# Mutations in a minibinder against a Desulfurella LUD domain-containing protein

The target was a LUD domain-containing protein from Desulfurella.

Target sequence: MIEKLKESAKINKIDIVETESIDFLEKHNLDVTKEYDCKNDVGFVKALCVSANSAQTIIDIDKKEKLDKIMKTQDLYIVFHASDIKENLIDAYKFAKQKKESAYYIFVSQESKTADIEKTLVSGVQGPKRVVFVCVK

Starting binder sequence: PVIVENPTNNLPLVVRTEVELDDDGIVTATRTYADGTTETVTEPSDADSPLEAAGPYIQELIDLTKDPEYARRNGIAEGMAPLKITEQ

The two are predicted to dock like this:
Amino acid sequence: MIEKLKESAKINKIDIVETESIDFLEKHNLDVTKEYDCKNDVGFVKALCVSANSAQTIIDIDKKEKLDKIMKTQDLYIVFHASDIKENLIDAYKFAKQKKESAYYIFVSQESKTADIEKTLVSGVQGPKRVVFVCVK
Amino acid sequence: PVIVENPTNNLPLVVRTEVELDDDGIVTATRTYADGTTETVTEPSDADSPLEAAGPYIQELIDLTKDPEYARRNGIAEGMAPLKITEQ
């Protein structure tokens, strides 16, 4: 599954890293024991799962605060375990629903492209400028 | 039927899609637009269930969030789609 996800991430121009732990995020003063944390324009969120063939992560949103914090980051790390990689979007959605029922889910498939046109950006939330998929073994 | 919708709706194109798969393997998808008008399409599908048949239409709603104007109006990042999926 990870090799298929890497192929689709490359096609979709999404950065992906494999790691043994997310402890590297501690250099940004982030508390990696939490489900999400955001400081100094850097943040992470633990996703429920990822679709390998479409490079799409599924994140539960049970609080508006979580959504607001994620959307304010410039660099967002979306963390998932290698065992939570599913073949396609529907399999990922079924797994996400079984893992944690939620009123709705956020499907993340790319970083913001408007961040590349910063000299015309209007004040306000543009979402993450950079998104990195972090696969924990 | 499977209903897929974006609950953060402030903008126009497709706001809700209802997908049915009949016993003959024909998908019927009814899109509802922001102005309340609807469009229905039918096509053959090799999907094993209504939820699997809904896959392309779920992806369609995800793809709408890749439009910079849509994302800006809804206060979300491009390609970050909030979706509610209801199986009936």
């Amino acid at each position: 599954m990870i090799e298929k996800l890497k192929e689709s991430a490359k096609i979709n121009k999404i950065d992906i890293v494999e790691t043994e732990s997310i402890d590297f995020l501690e250099k940004h003063n982030l508390d990696v024991t939490k489900e999400y944390d955001c400081k100094n324009d850097v943040g992470f969120v633990k996703a429920l799962c990822v679709s390998a063939n479409s490079a799409q992560t599924i994140i539960d949103i049970d609080k508006k605060e979580k959504l607001d914090k994620i959307m304010k980051t410039q660099d967002l790390y979306i963390v998932f375990h290698a065992s939570d990689i599913k073949e396609n979007l529907i399999d990922a959605y079924k797994f996400a629903k079984q893992k944690k029922e939620s009123a709705y889910y956020i499907f993340v498939s790319q970083e913001s492209k408007t961040a590349d046109i910063e000299k015309t950006l209007v004040s306000g939330v543009q979402g993450p400028k950079r998104v990195v998929f972090v696969c924990v073994k | 039927p499977v209903i897929v919708e974006n609950p953060t709706n402030n903008l126009p194109l497709v706001v809700r899609t209802e997908v049915e798969l009949d016993d003959d393997g024909i998908v019927t998808a009814t899109r509802t637009y922001a102005d309340g008008t609807t469009e229905t399409v039918t096509e053959p599908s090799d999907a094993d269930s209504p939820l699997e048949a809904a896959g392309p239409y779920i992806q369609e709603l995800i793809d709408l969030t890749k439009d910079p104007e849509y994302a800006r109006r809804n206060g979300i990042a491009e390609g970050m789609a909030p979706l509610k999926i209801t199986e009936q």

All structures and binding effects described here were predicted by computation, and none was measured in the laboratory.

(1) The predicted verdict on K66A/E78K/A81P was a greatly impaired binder, and the starting design remained the current lead. Binder Lys66 had rested on target Gln110, Glu78 had contacted the target's Ser112–Thr114 segment, and Ala81 had shared a backbone hydrogen bond with target Phe107. The candidate could not be placed reliably on the target. Proline lacks an amide hydrogen and may have disrupted strand pairing, although its effect was not isolated.

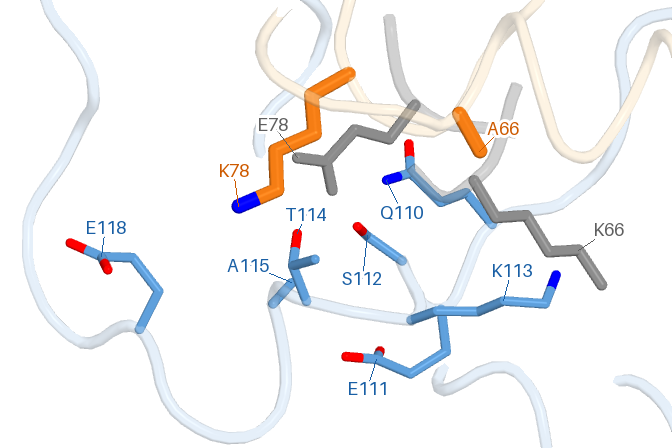
E78K and K66A near target Gln110, Ser112, Lys113 and Thr114, with old side chains gray, new ones orange and target residues blue. Only one of the repeated predictions is pictured each time, with dashes for its possible hydrogen bonds; only those that persist from model to model count as bonds in the text.

(2) The K66H/A77L/E78D/L83A candidate was predicted to bind far worse than the current lead and was dropped. Binder His66 gained a hydrogen bond to target Ser109, Asp78 bonded to target Ser112 and Thr114, and Leu77 kept the contact with target Met71. However, binder Gly79 lost its backbone pairing with target Ser109, and Ala83 offered target Phe107 less nonpolar surface than leucine had. These losses may have outweighed the new bonds.

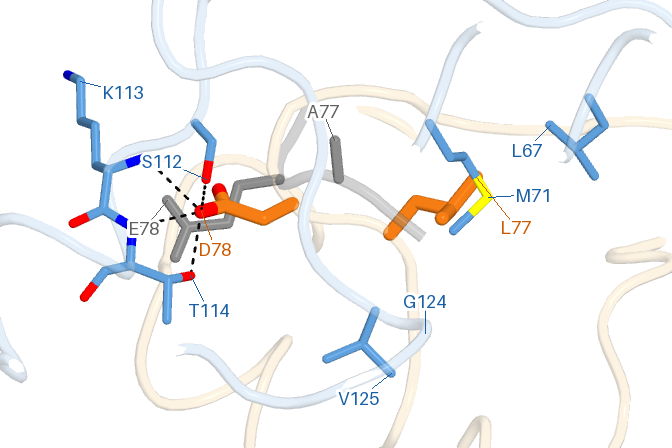
E78D and A77L near target Met71, Ser112, Thr114 and Val125.

(3) Much weaker binding was computed for I62K, which was not kept. Binder Ile62, in the first helix, had packed against target Gln56, Leu89 and Phe107. With lysine, no dependable binding arrangement emerged, probably because burying a charge in this largely hydrophobic patch was costly.

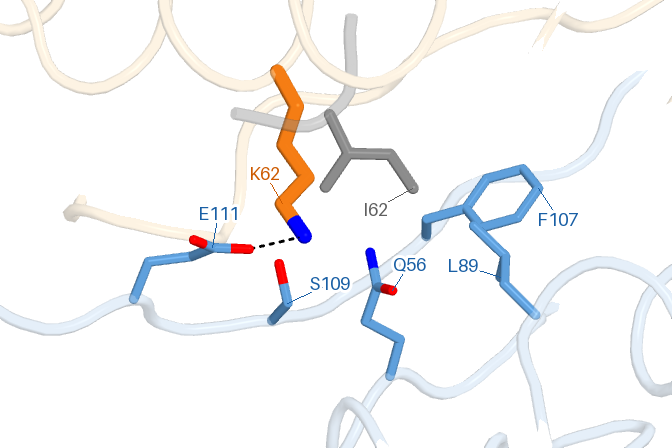
I62K beside target Gln56, Leu89 and Phe107.

(4) The I62N form was predicted to grip the target far less tightly, and the current lead stood. Asparagine is neutral and close to isoleucine in size, yet it also left the complex uncertain. Together, the two mutations suggested that target Leu89 and Phe107 needed a nonpolar partner here.

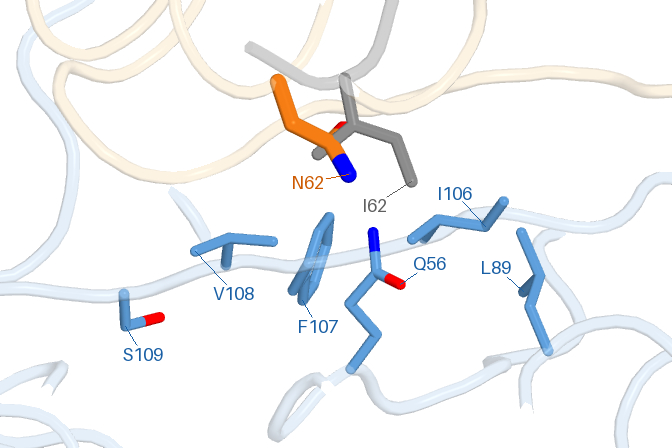
I62N beside target Gln56, Leu89 and Phe107.

(5) The binder bearing N6D/P68E/E69D/E78R was predicted to engage the target more tightly and became the current lead. Binder Arg78 exchanged glutamate's contacts for glancing ones with target Gln110, Glu111, Ala115 and Ile117. Binder Glu68 only grazed the target, and Asp6 and Asp69 made no lasting contact. Elsewhere, binder Ile58 gained packing against target Leu89. That may have helped, but the mutated residues' own contacts did not explain the gain.

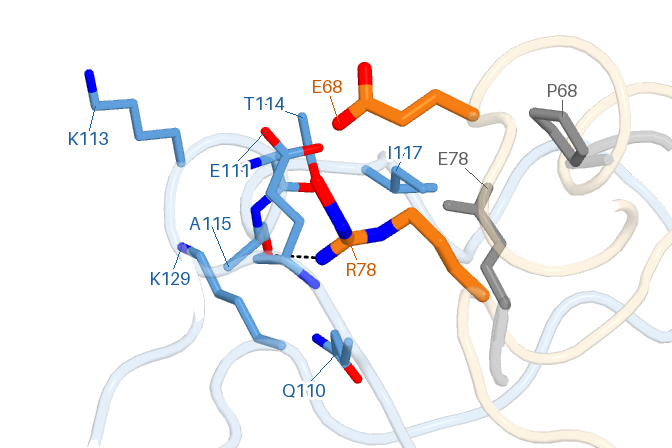
E78R and P68E near target Gln110, Glu111, Ala115 and Ile117.

(6) In the predictions, L51M/A77F/R78H/M80F looked like a far worse binder than the current lead and was discarded. Binder Leu51 had lain against target Ile90, Tyr93 and Lys94, Ala77 against target Met71, and Met80 against target Met71, Ile106, Val108 and Pro128. No convincing complex was obtained. Two rigid rings may have crowded the surface around target Met71, although any of the four mutations could have contributed.

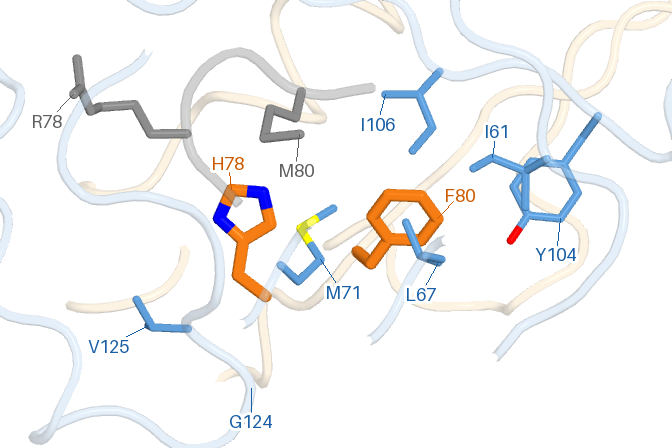
M80F and R78H, overlaid on the earlier design's pose, near target Leu67, Met71, Ile106 and Val125.

(7) For E68M/R73K/R78E/G79S, the computed verdict was a severely impaired binder, leaving the current lead unchanged. Binder Gly79 had paired with the backbone of target Ser109, whereas the other three positions had touched the target lightly at most. The candidate's placement was unresolved. Because the starting design had accommodated Glu78, one plausible cause was that serine could not adopt glycine's loop conformation.

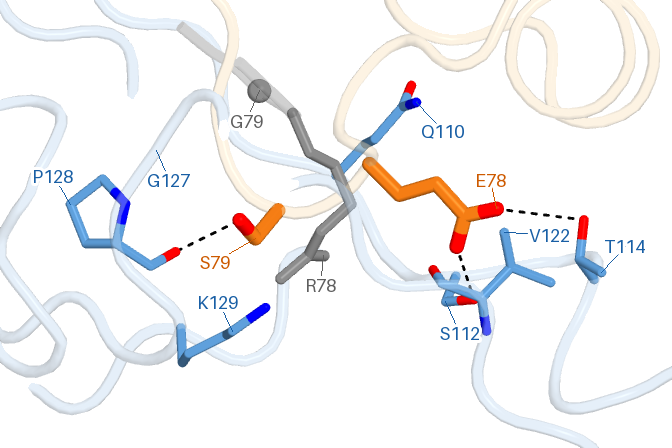
R78E and G79S near target Gln110, Ser112 and Pro128.

(8) The P7F/N10D/P82I candidate was predicted to bind better and was carried forward. Binder Phe7 and Ile82 both preserved the prolines' packing against target Tyr104, and Ile82 also reached target Leu67. Binder Asp10 made no stable contact. Binder Lys84 gained contact with target Tyr104, while Ile85 lost its contact with target Phe107. The larger hydrophobic side chains probably covered this surface better, and both suit a strand better than proline does.

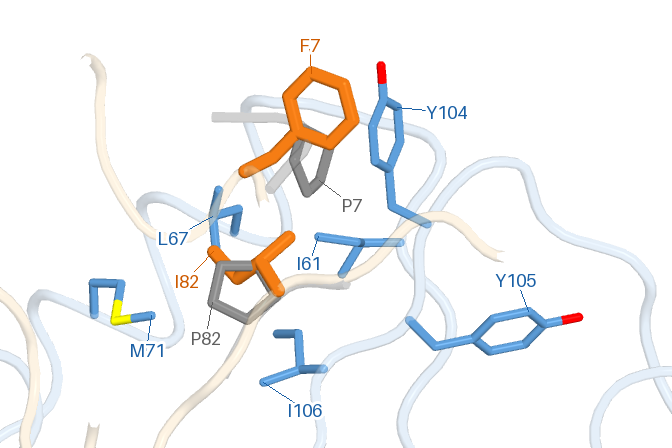
P82I and P7F near target Leu67 and Tyr104.

(9) Tighter binding was computed for T8N/L61R/R73K, which became the current lead. None of these positions contacted the target consistently, before or after mutation. Nevertheless, binder Asn9 settled against target Met71 and Leu11 against target Lys64 and Leu67, while binder Lys84 lost its packing on target Tyr104. The benefit was probably indirect, perhaps through repositioning of the binder loop containing Asn8.

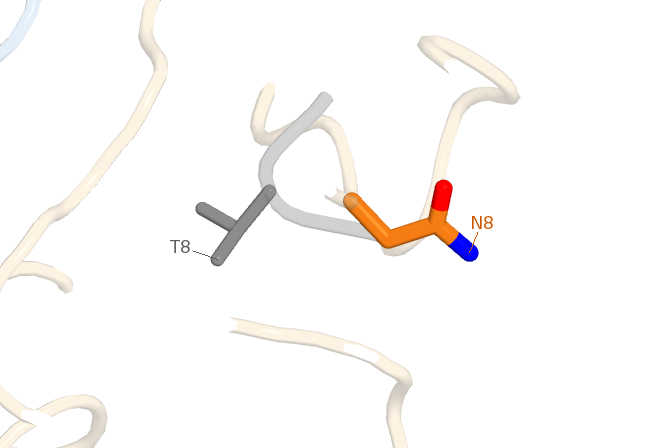
T8N, with no target residue close enough to be drawn.

(10) The K66S form was predicted to hold the target much less tightly and was not retained. Binder Lys66 had leaned on target Ser109, whereas serine hydrogen-bonded to that residue and also contacted target Gln110. These contacts did not explain the loss. Lysine's length or charge may have mattered, consistent with the poor candidates carrying alanine or histidine here.

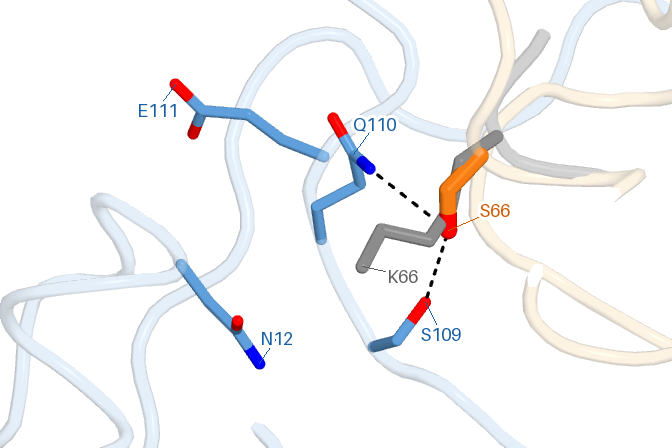
K66S near target Ser109, Gln110 and Glu111.

(11) The binder bearing N9H/E52D/I58L/Q59S was expected to engage the target far less tightly than the current lead and was set aside. Binder Asn9 had contacted target Met71, Glu52 had formed a salt bridge with target Lys94, and Ile58 and Gln59 had both packed against target Leu89. No reliable binding mode remained. Shortening or reshaping several helix side chains together may have loosened the fit, even though charge and polarity were largely conserved.

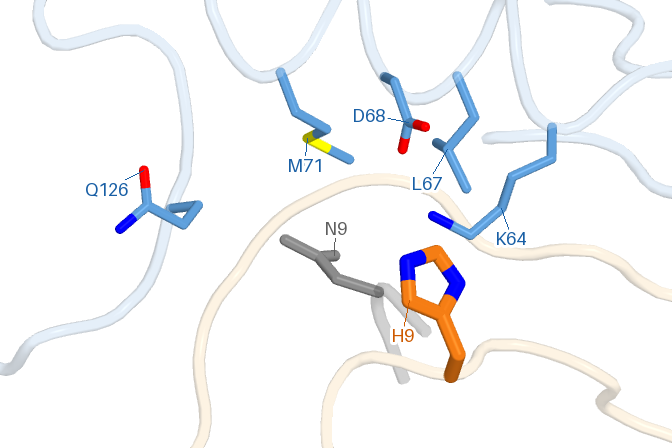
N9H, overlaid on the earlier design's pose, near target Leu67, Met71 and Gln126.

(12) As modelled, G55F/I58V/A71F/A81W looked like a much worse binder, so the current lead was kept. Binder Phe55 gained packing against target Leu89, Ile90 and Tyr93, but Val58 only brushed target Leu89, Phe71 found no steady partner, and Trp81 lacked the backbone bond to target Phe107. The binder shifted, and its Asn9 and Leu11 lost their hold on target Lys64, Leu67 and Met71. The added bulk may have displaced it.

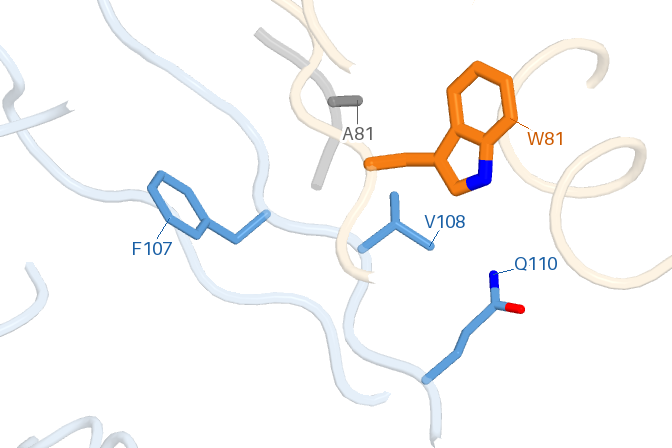
A81W near target Phe107, Val108 and Gln110.

(13) The predicted verdict on I58Y/Q59H/E68W/R72F was a greatly impaired binder, and it was dropped. Binder Ile58 and Gln59 had rested on target Leu89, Glu68 on target Lys119, and Arg72 on target Ser123. The candidate had no well-defined position on the target. Aromatic rings may have crowded the first site or been poorly suited to the polar residues at the other two.

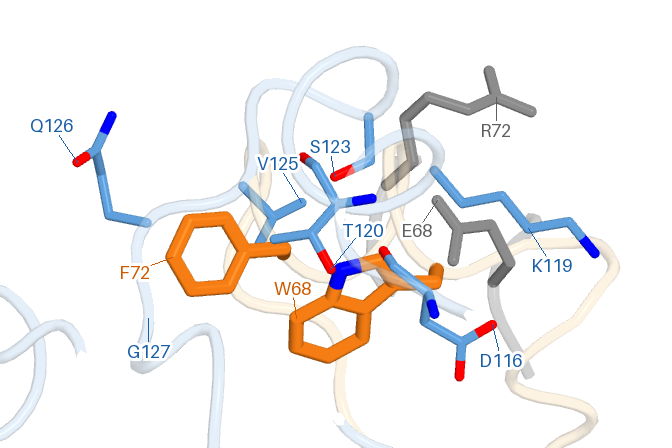
E68W and R72F, overlaid on the earlier design's pose, near target Lys119, Ser123 and Val125.

(14) The E52Y/I82Y/K84F candidate was predicted to bind far worse than the current lead and was rejected. Binder Tyr52 could not reproduce glutamate's salt bridge with target Lys94, and Tyr82 may have been too large for isoleucine's place against target Leu67 and Tyr104. Binder Lys84 had made only marginal contact. With three mutations and no trustworthy complex, the causes could not be separated.

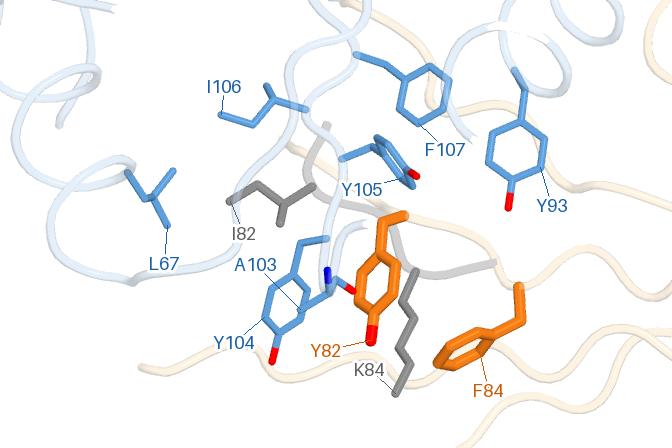
I82Y and K84F, overlaid on the earlier design's pose, near target Leu67, Ala103 and Tyr104.

(15) Far weaker binding was computed for N9D/L11Y/I85A, and the current lead stood. Binder Asn9 had packed against target Met71, Leu11 against target Lys64, Leu67 and Tyr104, and Ile85 against target Tyr93. The resulting complex was uncertain. A new charge beside methionine, a bulkier loop residue and reduced coverage of target Tyr93 were all possible causes.

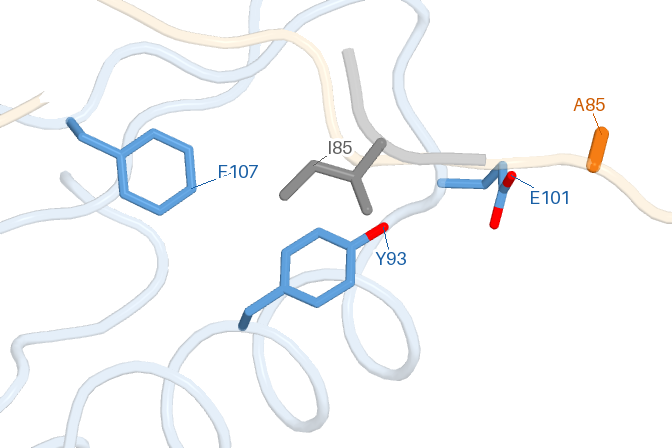
I85A, overlaid on the earlier design's pose, near target Tyr93 and Phe107.

(16) The I76V form was predicted to grip the target more tightly and became the current lead. Binder Ile76 had only skimmed target Val125, and valine similarly skimmed target Val125 and Gln126. Nearby, binder Arg72 gained a hydrogen bond to the backbone of target Leu121 and packing against target Val125, while binder Arg78 bonded to target Gln110. Removing one carbon may have let the loop and neighboring helix settle closer.

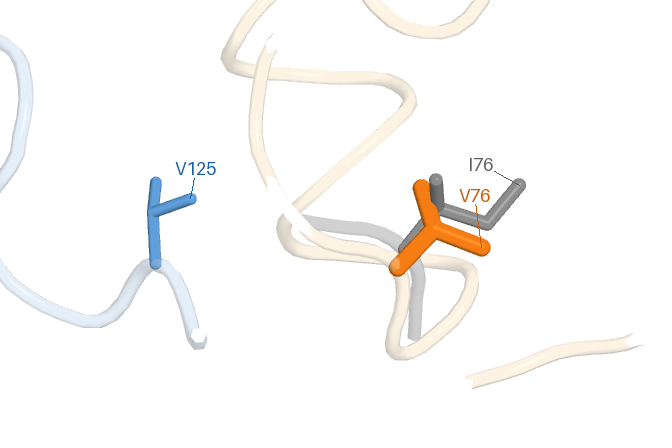
I76V beside target Val125.

Candidate 16 was the best design overall and was predicted to bind far better than the start, with a confidently modelled interface. It carried N6D/P7F/T8N/N10D/L61R/P68E/E69D/R73K/I76V/E78R/P82I.

Final binder sequence: PVIVEDFNNDLPLVVRTEVELDDDGIVTATRTYADGTTETVTEPSDADSPLEAAGPYIQERIDLTKDEDYARKNGVARGMAILKITEQ

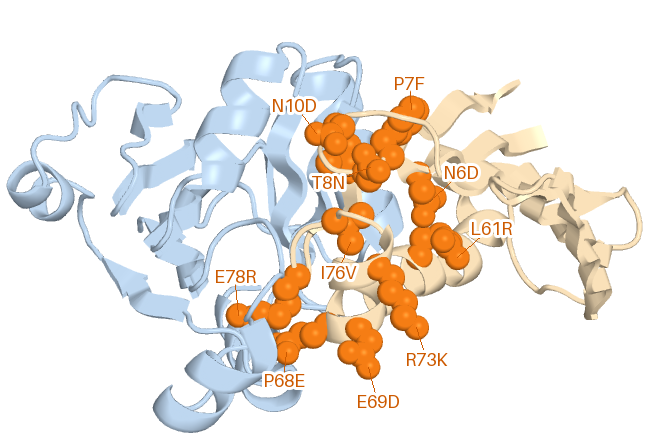
The final complex, with the target pale blue, the binder pale orange and side chains that differ from the start as orange spheres.

Overall, the predictions favored a binder whose Gly79, Ala81 and Leu83 paired with the backbone of target Ser109, Phe107 and Tyr105, flanked by hydrophobic side chains. Binder Phe7, Leu11, Met80 and Ile82 covered the surface around target Leu67, Met71 and Tyr104, while binder Leu51, Ile58, Ile62 and Ile85 covered that around target Leu89, Tyr93 and Phe107. Binder Glu52 and Glu87 supplied salt bridges to target Lys94 and Lys97, and binder Arg72 and Arg78 supplied hydrogen bonds. Single mutations gave the clearest support for a nonpolar residue at binder position 62, lysine over serine at 66 and valine over isoleucine at 76. Less certainly, because the mutations came in groups, the predictions disfavored replacing binder Gly79 or Ala81, shortening the side chains at 52, 83 or 85, and crowding the interface with several new aromatic rings.